Target: the nickel-type superoxide dismutase maturation protease from Streptomyces.

Target sequence: MRERRVRPVYAVEVTGPSMVPTLYEGDRLFVRNVNGPADVREGDVVVLRHPLQQDLLIVKRAVERREGGWWVLADNPFGPIADSSVFGTVPDELVLARALVRFRPPRELQRSVAGVLSWAASCVRPLSADRSFSRRLRAR

Starting nanobody, numbered sequentially along the chain: QLQLVESGGGLVQAGGSLRLSCTASGSAYAMGWFRQGPGKEREFVAVIFGSGSYTYYVDSVKGRFTISRDNAKNTLYLQMNSLKSEDTAVYYCAATLRPSRSQIYWGKGTRVTVSS

Backbone model:
């Protein structure tokens, strides 16, 4: 049965520091729900359900395919420990969505022309292309 | 191994300013400051990445503390302004060599005491 061909893209707000500098609190993360394991590739930023806290949604980078799931890591090396280094492989059924783009709203009044131009150049950024990051992390 | 040496701690009156330094024995991807107050757990203060374009601060220090780095000297700084008694802590320099959470190197700490 093919009821839906393309899942809608929707936005979620980023909270917490674990994906700094990739994502800052207040960023809008545009995501598409995952239908199966083929929808996620190494280096993708994913929304997932915390394996040990059933009502908590978290954002991490899927850095390595494991049996039945993903090894996911925070991009912030100093953030709270809430990735696979603590809770292990995340089963596929807990990986809910793949991030496509982040939008960074203007935080406060821009202080200069350079500040405005920098924001305009970087306010939208694709997230699914960081394959070099995942290759460097496989040596665990 | 990466070695980190902090300096600049001391006694300062509330409302005053202090600048901490941390010299690293080599280059690091990310460097940051943590602190441990009396009877408290060590807590994150601030981090700076790469060339210095990306920073993040805990809410309690935003607007008062500024993290910076001089990559040519492998030195990390924390400028602390408008100090409060609750800023009293041992401040630790931290660094990691890679974007992933592989290993965090720690300094031995420098004591900051804010008197009222």
């Amino acid at each position: 049965m093919r009821e839906r061909r393309v899942r809608p893209v929707y936005a979620v707000e980023v909270t917490g520091p674990s994906m700094v500098p990739t994502l800052y609190e207040g960023d809008r993360l545009f995501v598409r729900n995952v239908n199966g394991p083929a929808d996620v590739r190494e280096g993708d930023v994913v929304v997932l359900r915390h394996p040990l806290q059933q009502d908590l949604l978290i954002v991490k980078r899927a850095v390595e395919r494991r049996e039945g799931g993903w090894w996911v890591l925070a991009d912030n090396p100093f953030g709270p420990i809430a990735d696979s280094s603590v809770f292990g492989t995340v089963p596929d059924e807990l990986v809910l969505a793949r991030a496509l783009v982040r939008f960074r709203p203007p935080r406060e009044l821009q202080r200069s022309v350079a500040g405005v131009l920098s924001w305009a150049a970087s306010c939208v950024r694709p997230l699914s292309a960081d394959r070099s990051f995942s290759r460097r992390l496989r040596a665990r | 191994q990466l070695q980190l040496v902090e300096s600049g701690g001391g006694l300062v009156q509330a409302g005053g300013s202090l600048r901490l330094s941390c010299t690293a024995s080599g280059s690091a991807y990310a460097m940051g400051w943590f602190r441990q107050g009396p009877g408290k757990e060590r807590e994150f203060v601030a981090v700076i990445f790469g060339s210095g374009s990306y920073t993040y601060y805990v809410d309690s220090v935003k607007g008062r503390f500024t993290i910076s780095r001089d990559n040519a000297k492998n030195t990390l700084y924390l400028q602390m302004n408008s100090l409060k008694s609750e800023d009293t802590a041992v401040y630790y320099c931290a660094a990691t060599l890679r974007p992933s959470r592989s290993q965090i190197y720690w300094g031995k700490g420098t004591r900051v005491t804010v008197s009222s």

All structures and binding effects here were computed rather than measured, and may be mistaken.

## Mutant 1: I104→T

Binder I104 rested against F78, an aromatic residue in a target loop. Think of I104→T as a predicted downgrade to binding. Threonine still reached F78, but it is smaller and carries a hydroxyl, so it probably gave the ring a poorer nonpolar surface. The starting design remained the baseline.

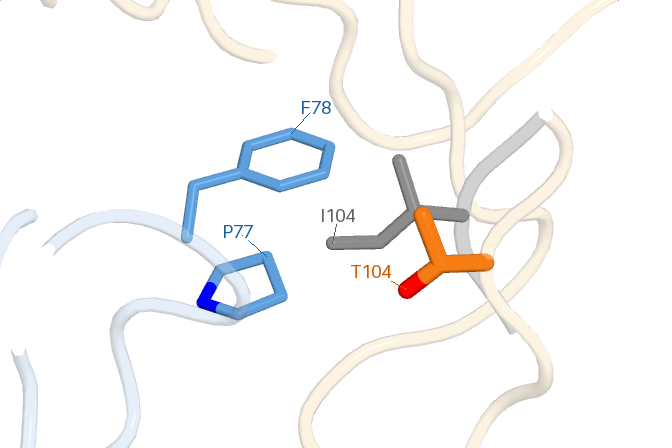
I104→T beside target P77 and F78, with the old side chain in gray, the new one in orange and target residues in blue. Dashes in these pictures mark polar contacts in a single prediction; the text counts only contacts that most of the models share.

## Mutant 2: S100→L

Binder S100 only grazed F133, on a target helix. Given S100→L, the model expected essentially unaltered binding. The leucine met target L73 and L137, while binder R98 gained contact with target R140 and binder R101 with L73. The added contacts brought no clear benefit, and the substitution was not kept.

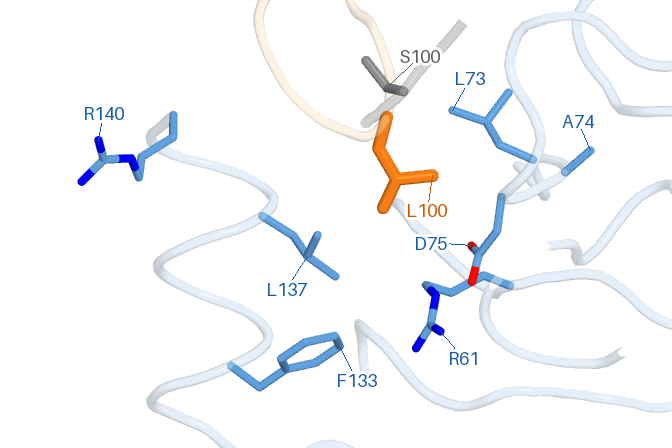
S100→L with target L73, F133, L137 and R140 among the surrounding residues.

## Mutant 3: M31→W

Binder M31 had only marginal contact with target F78. In the prediction, M31→W severely impaired binding. The nanobody could no longer be placed reliably on the target, and the baseline stood. This design may have had trouble accommodating the bulky indole, though the contacts did not establish a cause.

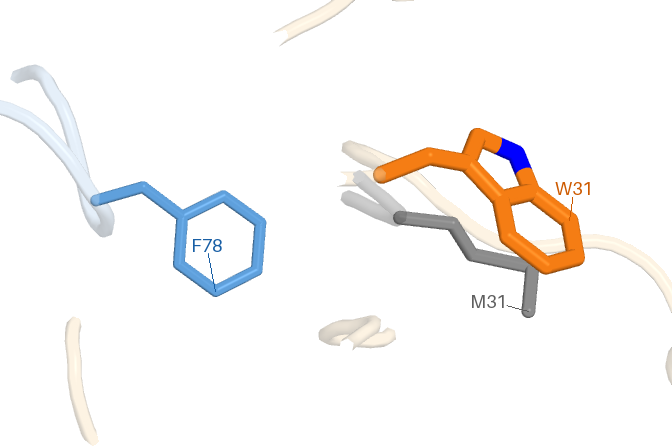
M31→W near target F78.

## Mutant 4: I104→Q

This substitution put glutamine where binder I104 lay against target F78. The variant's modelled grip on the target was far looser than before. No dependable binding arrangement emerged, so isoleucine stayed. Together with the threonine result, this suggested that F78 needed a nonpolar neighbor here, since an amide is costly to bury without hydrogen-bond partners.

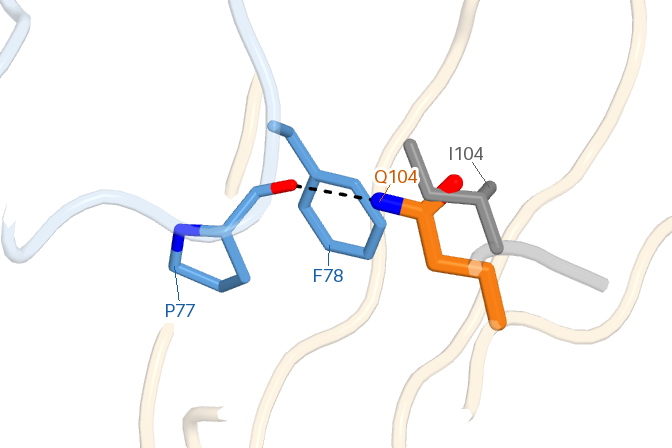
I104→Q beside target P77 and F78.

## Mutant 5: Y54→S

Binder Y54 leaned on P21 in a target loop. Y54→S counted as a predicted upgrade to binding. Serine kept the P21 contact with a much smaller side chain. The tyrosine ring was apparently unnecessary, and removing it may have let the binder settle more comfortably, although the contacts alone did not explain the gain. This mutant became the baseline.

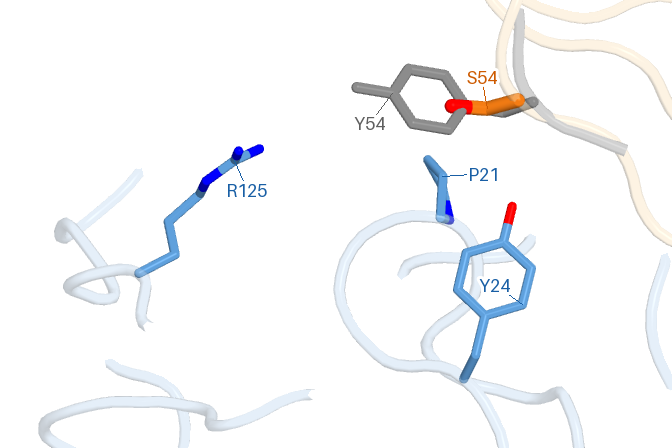
Y54→S with target P21, Y24 and R125.

## Mutant 6: Y56→F/P99→D/R101→K/S102→K

In the baseline, binder Y56 touched target P17 and V20, and binder P99 touched target F133 and R136. Binder R101 brushed target L73, I81 and D83, and binder S102 brushed target R140. Given these substitutions together, the model expected diminished binding.

The nanobody shifted on the target. F56 kept P17 and V20, D99 lay against R140, K101 had no consistent partner, and K102 formed a salt bridge with D83. The new charge pair may not have made up for the lost nonpolar contact with F133, but no single substitution could be blamed. None was carried forward.

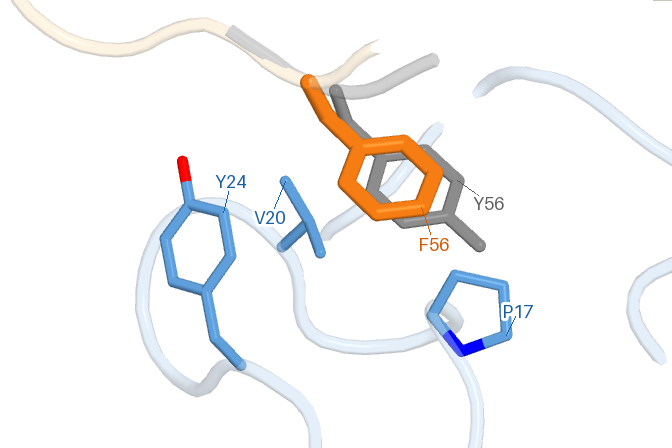
The Y56→F substitution with target P17, V20 and Y24.

## Mutant 7: R98→E

Binder R98 lay against target R136, bringing positive charges close together. By the prediction, R98→E probably made no difference to binding. Glutamate stayed against R136 and formed a salt bridge with it, while binder A30 lost contact with target F78. These effects may have cancelled, or the charge pair may have been worth little in competition with water. The baseline kept arginine.

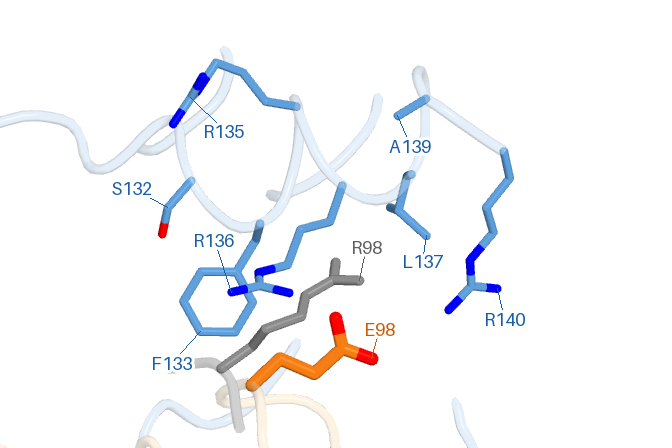
R98→E near target F133, R135, R136 and R140.

## Mutant 8: A30→W

The methyl group of binder A30 sat against target F78. The A30→W variant's computed grip was much looser than before. The model found no convincing way to dock it, and alanine was retained. Tryptophan probably took up space that the F78 ring needed.

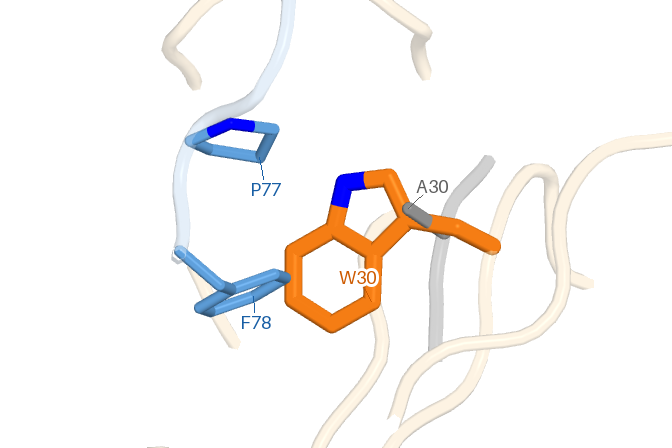
A30→W beside target P77 and F78.

## Mutant 9: V47→F

Binder V47 also bordered target F78. Think of V47→F as a large downgrade to predicted binding. The new phenylalanine touched F78, but binder F44 and A94 no longer did. The likely reading was that these residues lined a shared pocket, and that a thicker wall displaced F78 from the rest of the lining. The substitution was dropped.

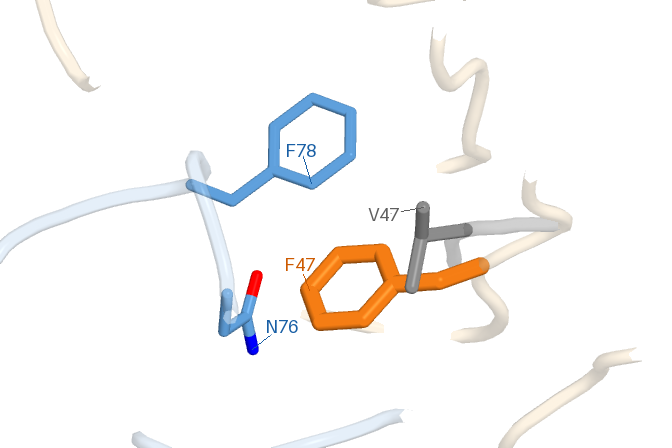
V47→F with target N76 and F78.

## Mutant 10: Y56→L

The ring of binder Y56 spanned target P17 and V20. With Y56→L, the model expected weaker binding. Leucine held on to V20 but lost P17, which suggested that a shorter, branched side chain could not cover this patch as a flat ring did. Tyrosine stayed in the baseline.

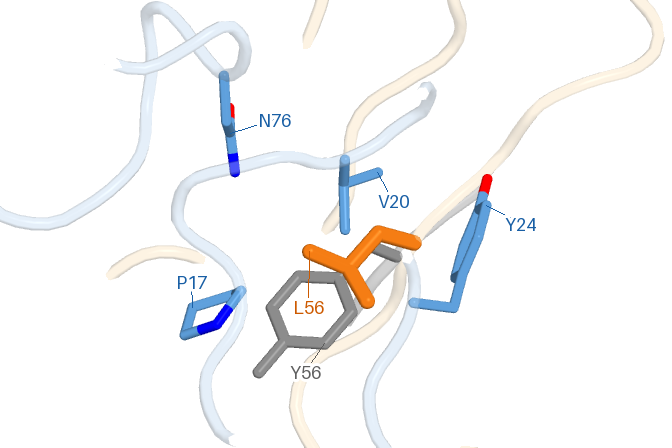
Y56→L with target P17, V20, Y24 and N76.

## Mutant 11: F49→V

Binder F49 bridged separate target loops, touching V20 and P21 on one and P77 on the other. F49→V was predicted to impair binding heavily. No reliable complex was obtained, and the baseline was unchanged. Valine is hydrophobic too, but it was probably too short to fill the space between the loops.

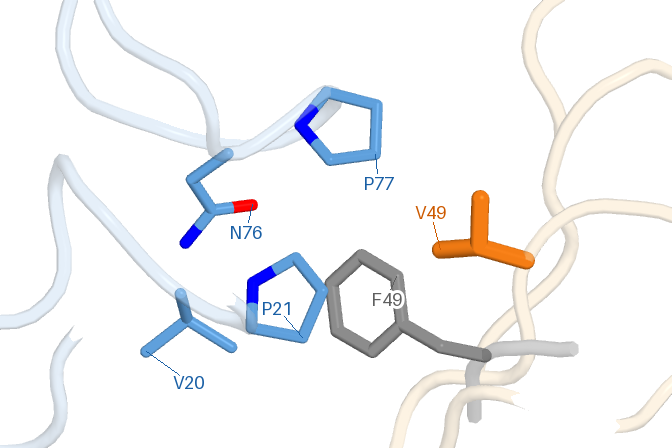
F49→V among target V20, P21, N76 and P77.

## Mutant 12: S54→G/T55→S/S100→I/R101→N

Binder S54 touched target P21, and binder T55 made a backbone hydrogen bond to target Y24. Binder S100 skimmed target L73 and F133, as binder R101 did target L73, I81 and D83. The combined variant's predicted grip was far looser than the baseline's.

G54 had only faint contact with P21 and Y24, while S55 preserved the backbone bond. I100 engaged target L73, F133 and L137, and N101 met L73. Glycine and the loss of threonine's branch may have made the segment at 54 and 55 too flexible, but the substitutions were not tested separately. All were discarded.

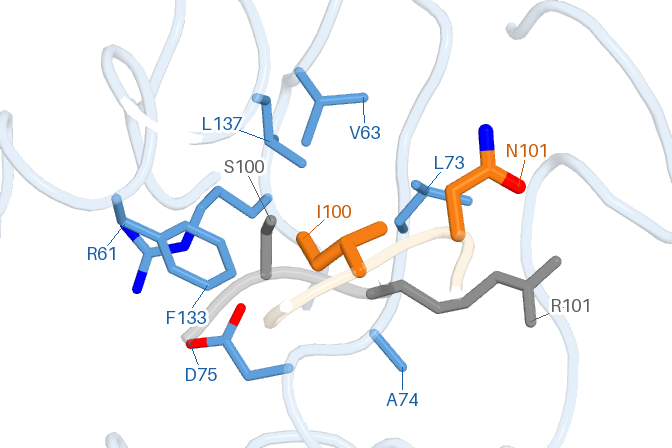
S100→I/R101→N with target residues including V63, L73, F133 and L137.

## Mutant 13: F49→I

Isoleucine replaced the binder F49 ring that lay across target V20, P21 and P77. F49→I amounted to a major downgrade in modelled binding. As with valine, the binder's position on the target became uncertain, and phenylalanine was kept. The site seemed to need the reach and flat face of a ring, which neither β-branched side chain offered.

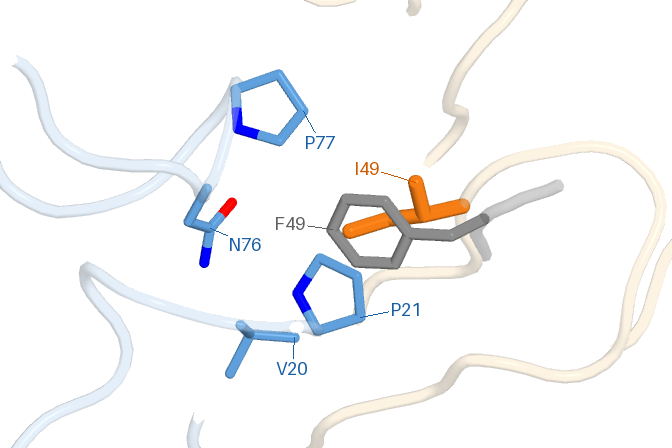
F49→I among target V20, P21, N76 and P77.

## Mutant 14: R98→D

Aspartate replaced binder R98, which sat against the like-charged target R136. Given R98→D, the model expected about the same binding. D98 still touched R136 and formed a salt bridge with target R140. Binder Y29 reached target P77, binder F49 reached target N76, and binder S100 hydrogen-bonded to R140. Since neither acidic residue helped, charge at position 98 appeared to matter little. The baseline did not change.

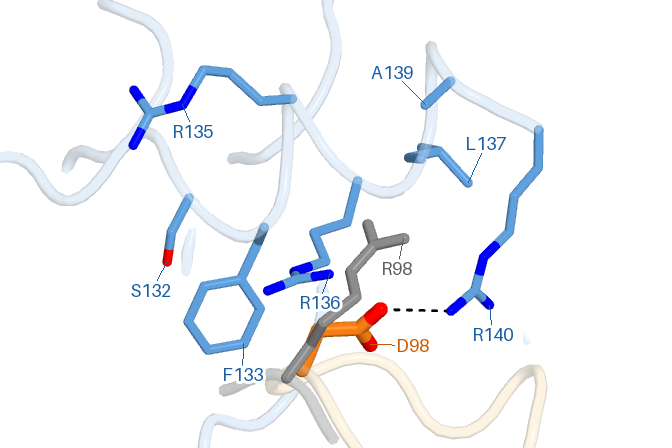
R98→D near target F133, R135, R136 and R140.

## Mutant 15: S100→L

S100→L was tried again, now on the baseline carrying Y54→S, where binder S100 lightly touched target L73 and F133. According to the model, it probably improved binding. Leucine settled against target V63, L73 and F133, plausibly covering a hydrophobic patch that serine could not. In mutant 2 it had met L73 and L137 to no effect, so its value seemed to depend on how the rest of the binder sat. This mutant became the baseline.

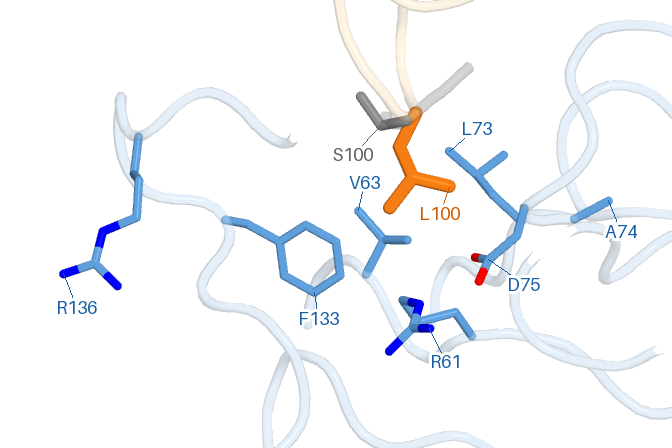
S100→L with target V63, L73, F133 and their neighbors.

## Mutant 16: A95→Y

Binder A95 made only glancing contact with target F78. The A95→Y variant's modelled grip was looser than before. Tyrosine engaged F78 no more closely, so the contacts left the loss unexplained. Its bulk may have disturbed the adjacent binder residues A94 and T96, both of which touched F78. It was not kept.

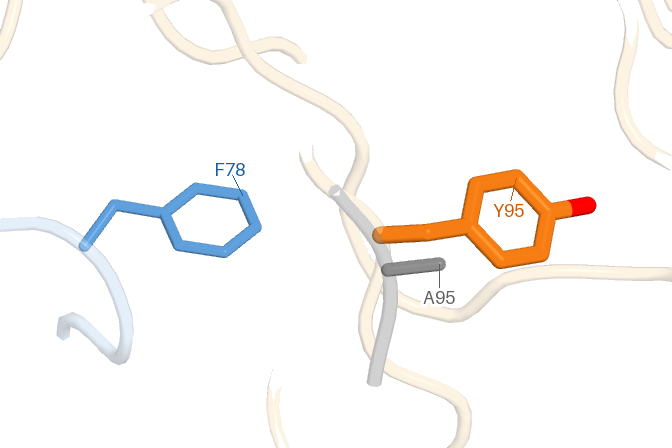
A95→Y near target F78.

## Mutant 17: A95→V/T96→V/P99→Y/S102→P

Binder A95 grazed target F78, and binder T96 lay against target P77 and F78. Binder P99 and S102 had no persistent target contacts in this baseline. Think of the set as a predicted upgrade to binding.

The binder shifted, and Y99 nestled among target R61, V63, L73, A74, D75, F133 and L137, hydrogen-bonding to D75 and to the backbone of L73. V95 and V96 kept their predecessors' contacts, and P102 just reached P77. Binder Y29 gained a hydrogen bond to the D75 backbone, and both it and binder A30 met P77, while binder L100 lost F133.

Tyrosine can bury its ring while its hydroxyl satisfies polar groups, which made Y99 a plausible contributor. Valine at 96 also offered F78 a less polar neighbor of similar shape, and proline may have stiffened the binder loop. No mutant separated these effects, and the whole set entered the baseline.

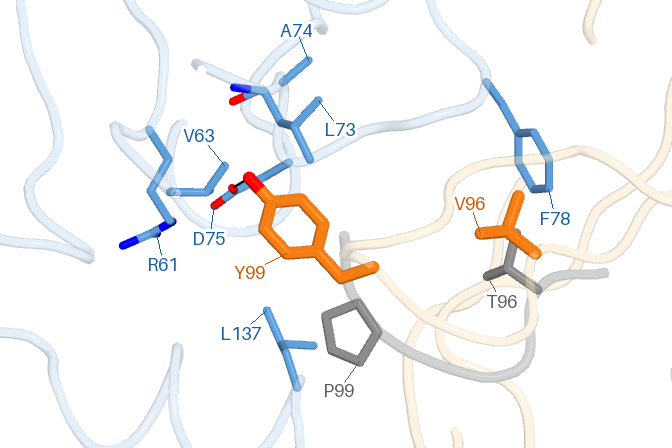
T96→V/P99→Y with target R61, V63, L73, A74, D75, F78 and L137.

## Mutant 18: M31→W

M31→W was repeated on the new baseline, where binder M31 still scarcely reached target F78. The model expected binding to be about unaltered. Tryptophan likewise stayed at the fringe of F78 and was not adopted. The substitutions acquired since mutant 3 may have anchored the binder well enough to tolerate its bulk, but the local contacts did not explain the difference.

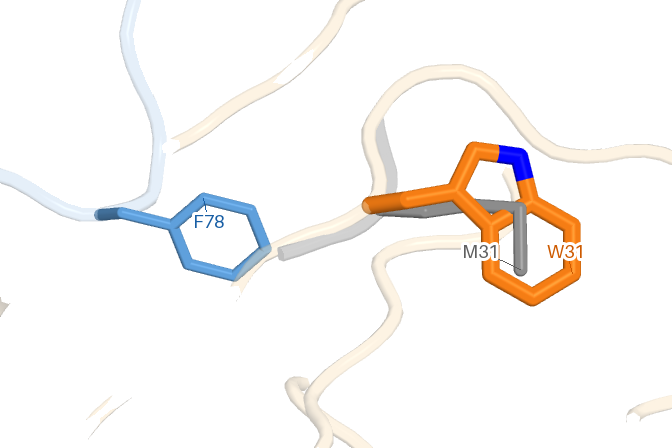
M31→W beside target F78.

## What the predictions favored

The best design was mutant 17, which carried Y54→S/A95→V/T96→V/P99→Y/S100→L/S102→P relative to the start. Its predicted binding was far better than the starting nanobody's, and its interface was modelled with confidence.

Final sequence: QLQLVESGGGLVQAGGSLRLSCTASGSAYAMGWFRQGPGKEREFVAVIFGSGSSTYYVDSVKGRFTISRDNAKNTLYLQMNSLKSEDTAVYYCAVVLRYLRPQIYWGKGTRVTVSS

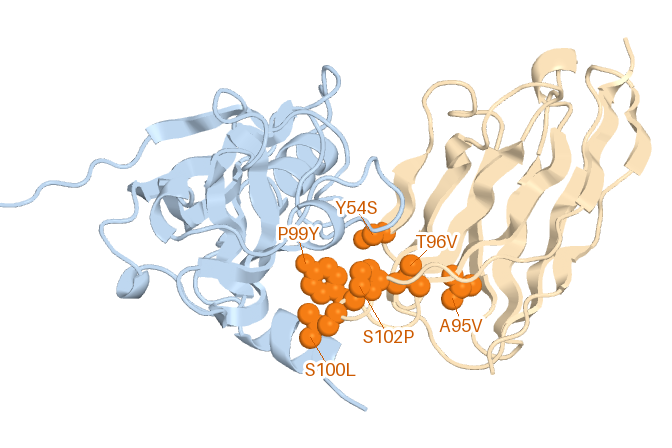
The whole final complex, with the target in pale blue, the binder in pale orange and side chains that differ from the start as orange spheres.

Above all, the predictions favored a close-fitting nonpolar pocket for target F78, lined by binder A30, F34, F44, V47, A94, V96 and I104. Position 30 did best small, 47 compact and 104 hydrophobic. Beside the pocket, they favored aromatic rings at binder 49, against target V20 and P21, and at binder 56, across target P17, V20 and Y24. Serine was preferred to tyrosine at binder 54, next to the backbone hydrogen bond between binder T55 and target Y24.

At the target patch around V63, L73 and D75, the favored design combined nonpolar contact with hydrogen bonds through binder Y99, supported by L100. The tyrosine was only ever assessed within a set, and the leucine helped only once Y54→S was present.

The predictions argued against large rings at binder 30, 47 and 95, polar side chains at 104, and smaller aliphatic replacements at 49 and 56. Tryptophan at 31 was at best tolerated, and salt bridges from binder 98 to target R136 or R140 brought no predicted gain.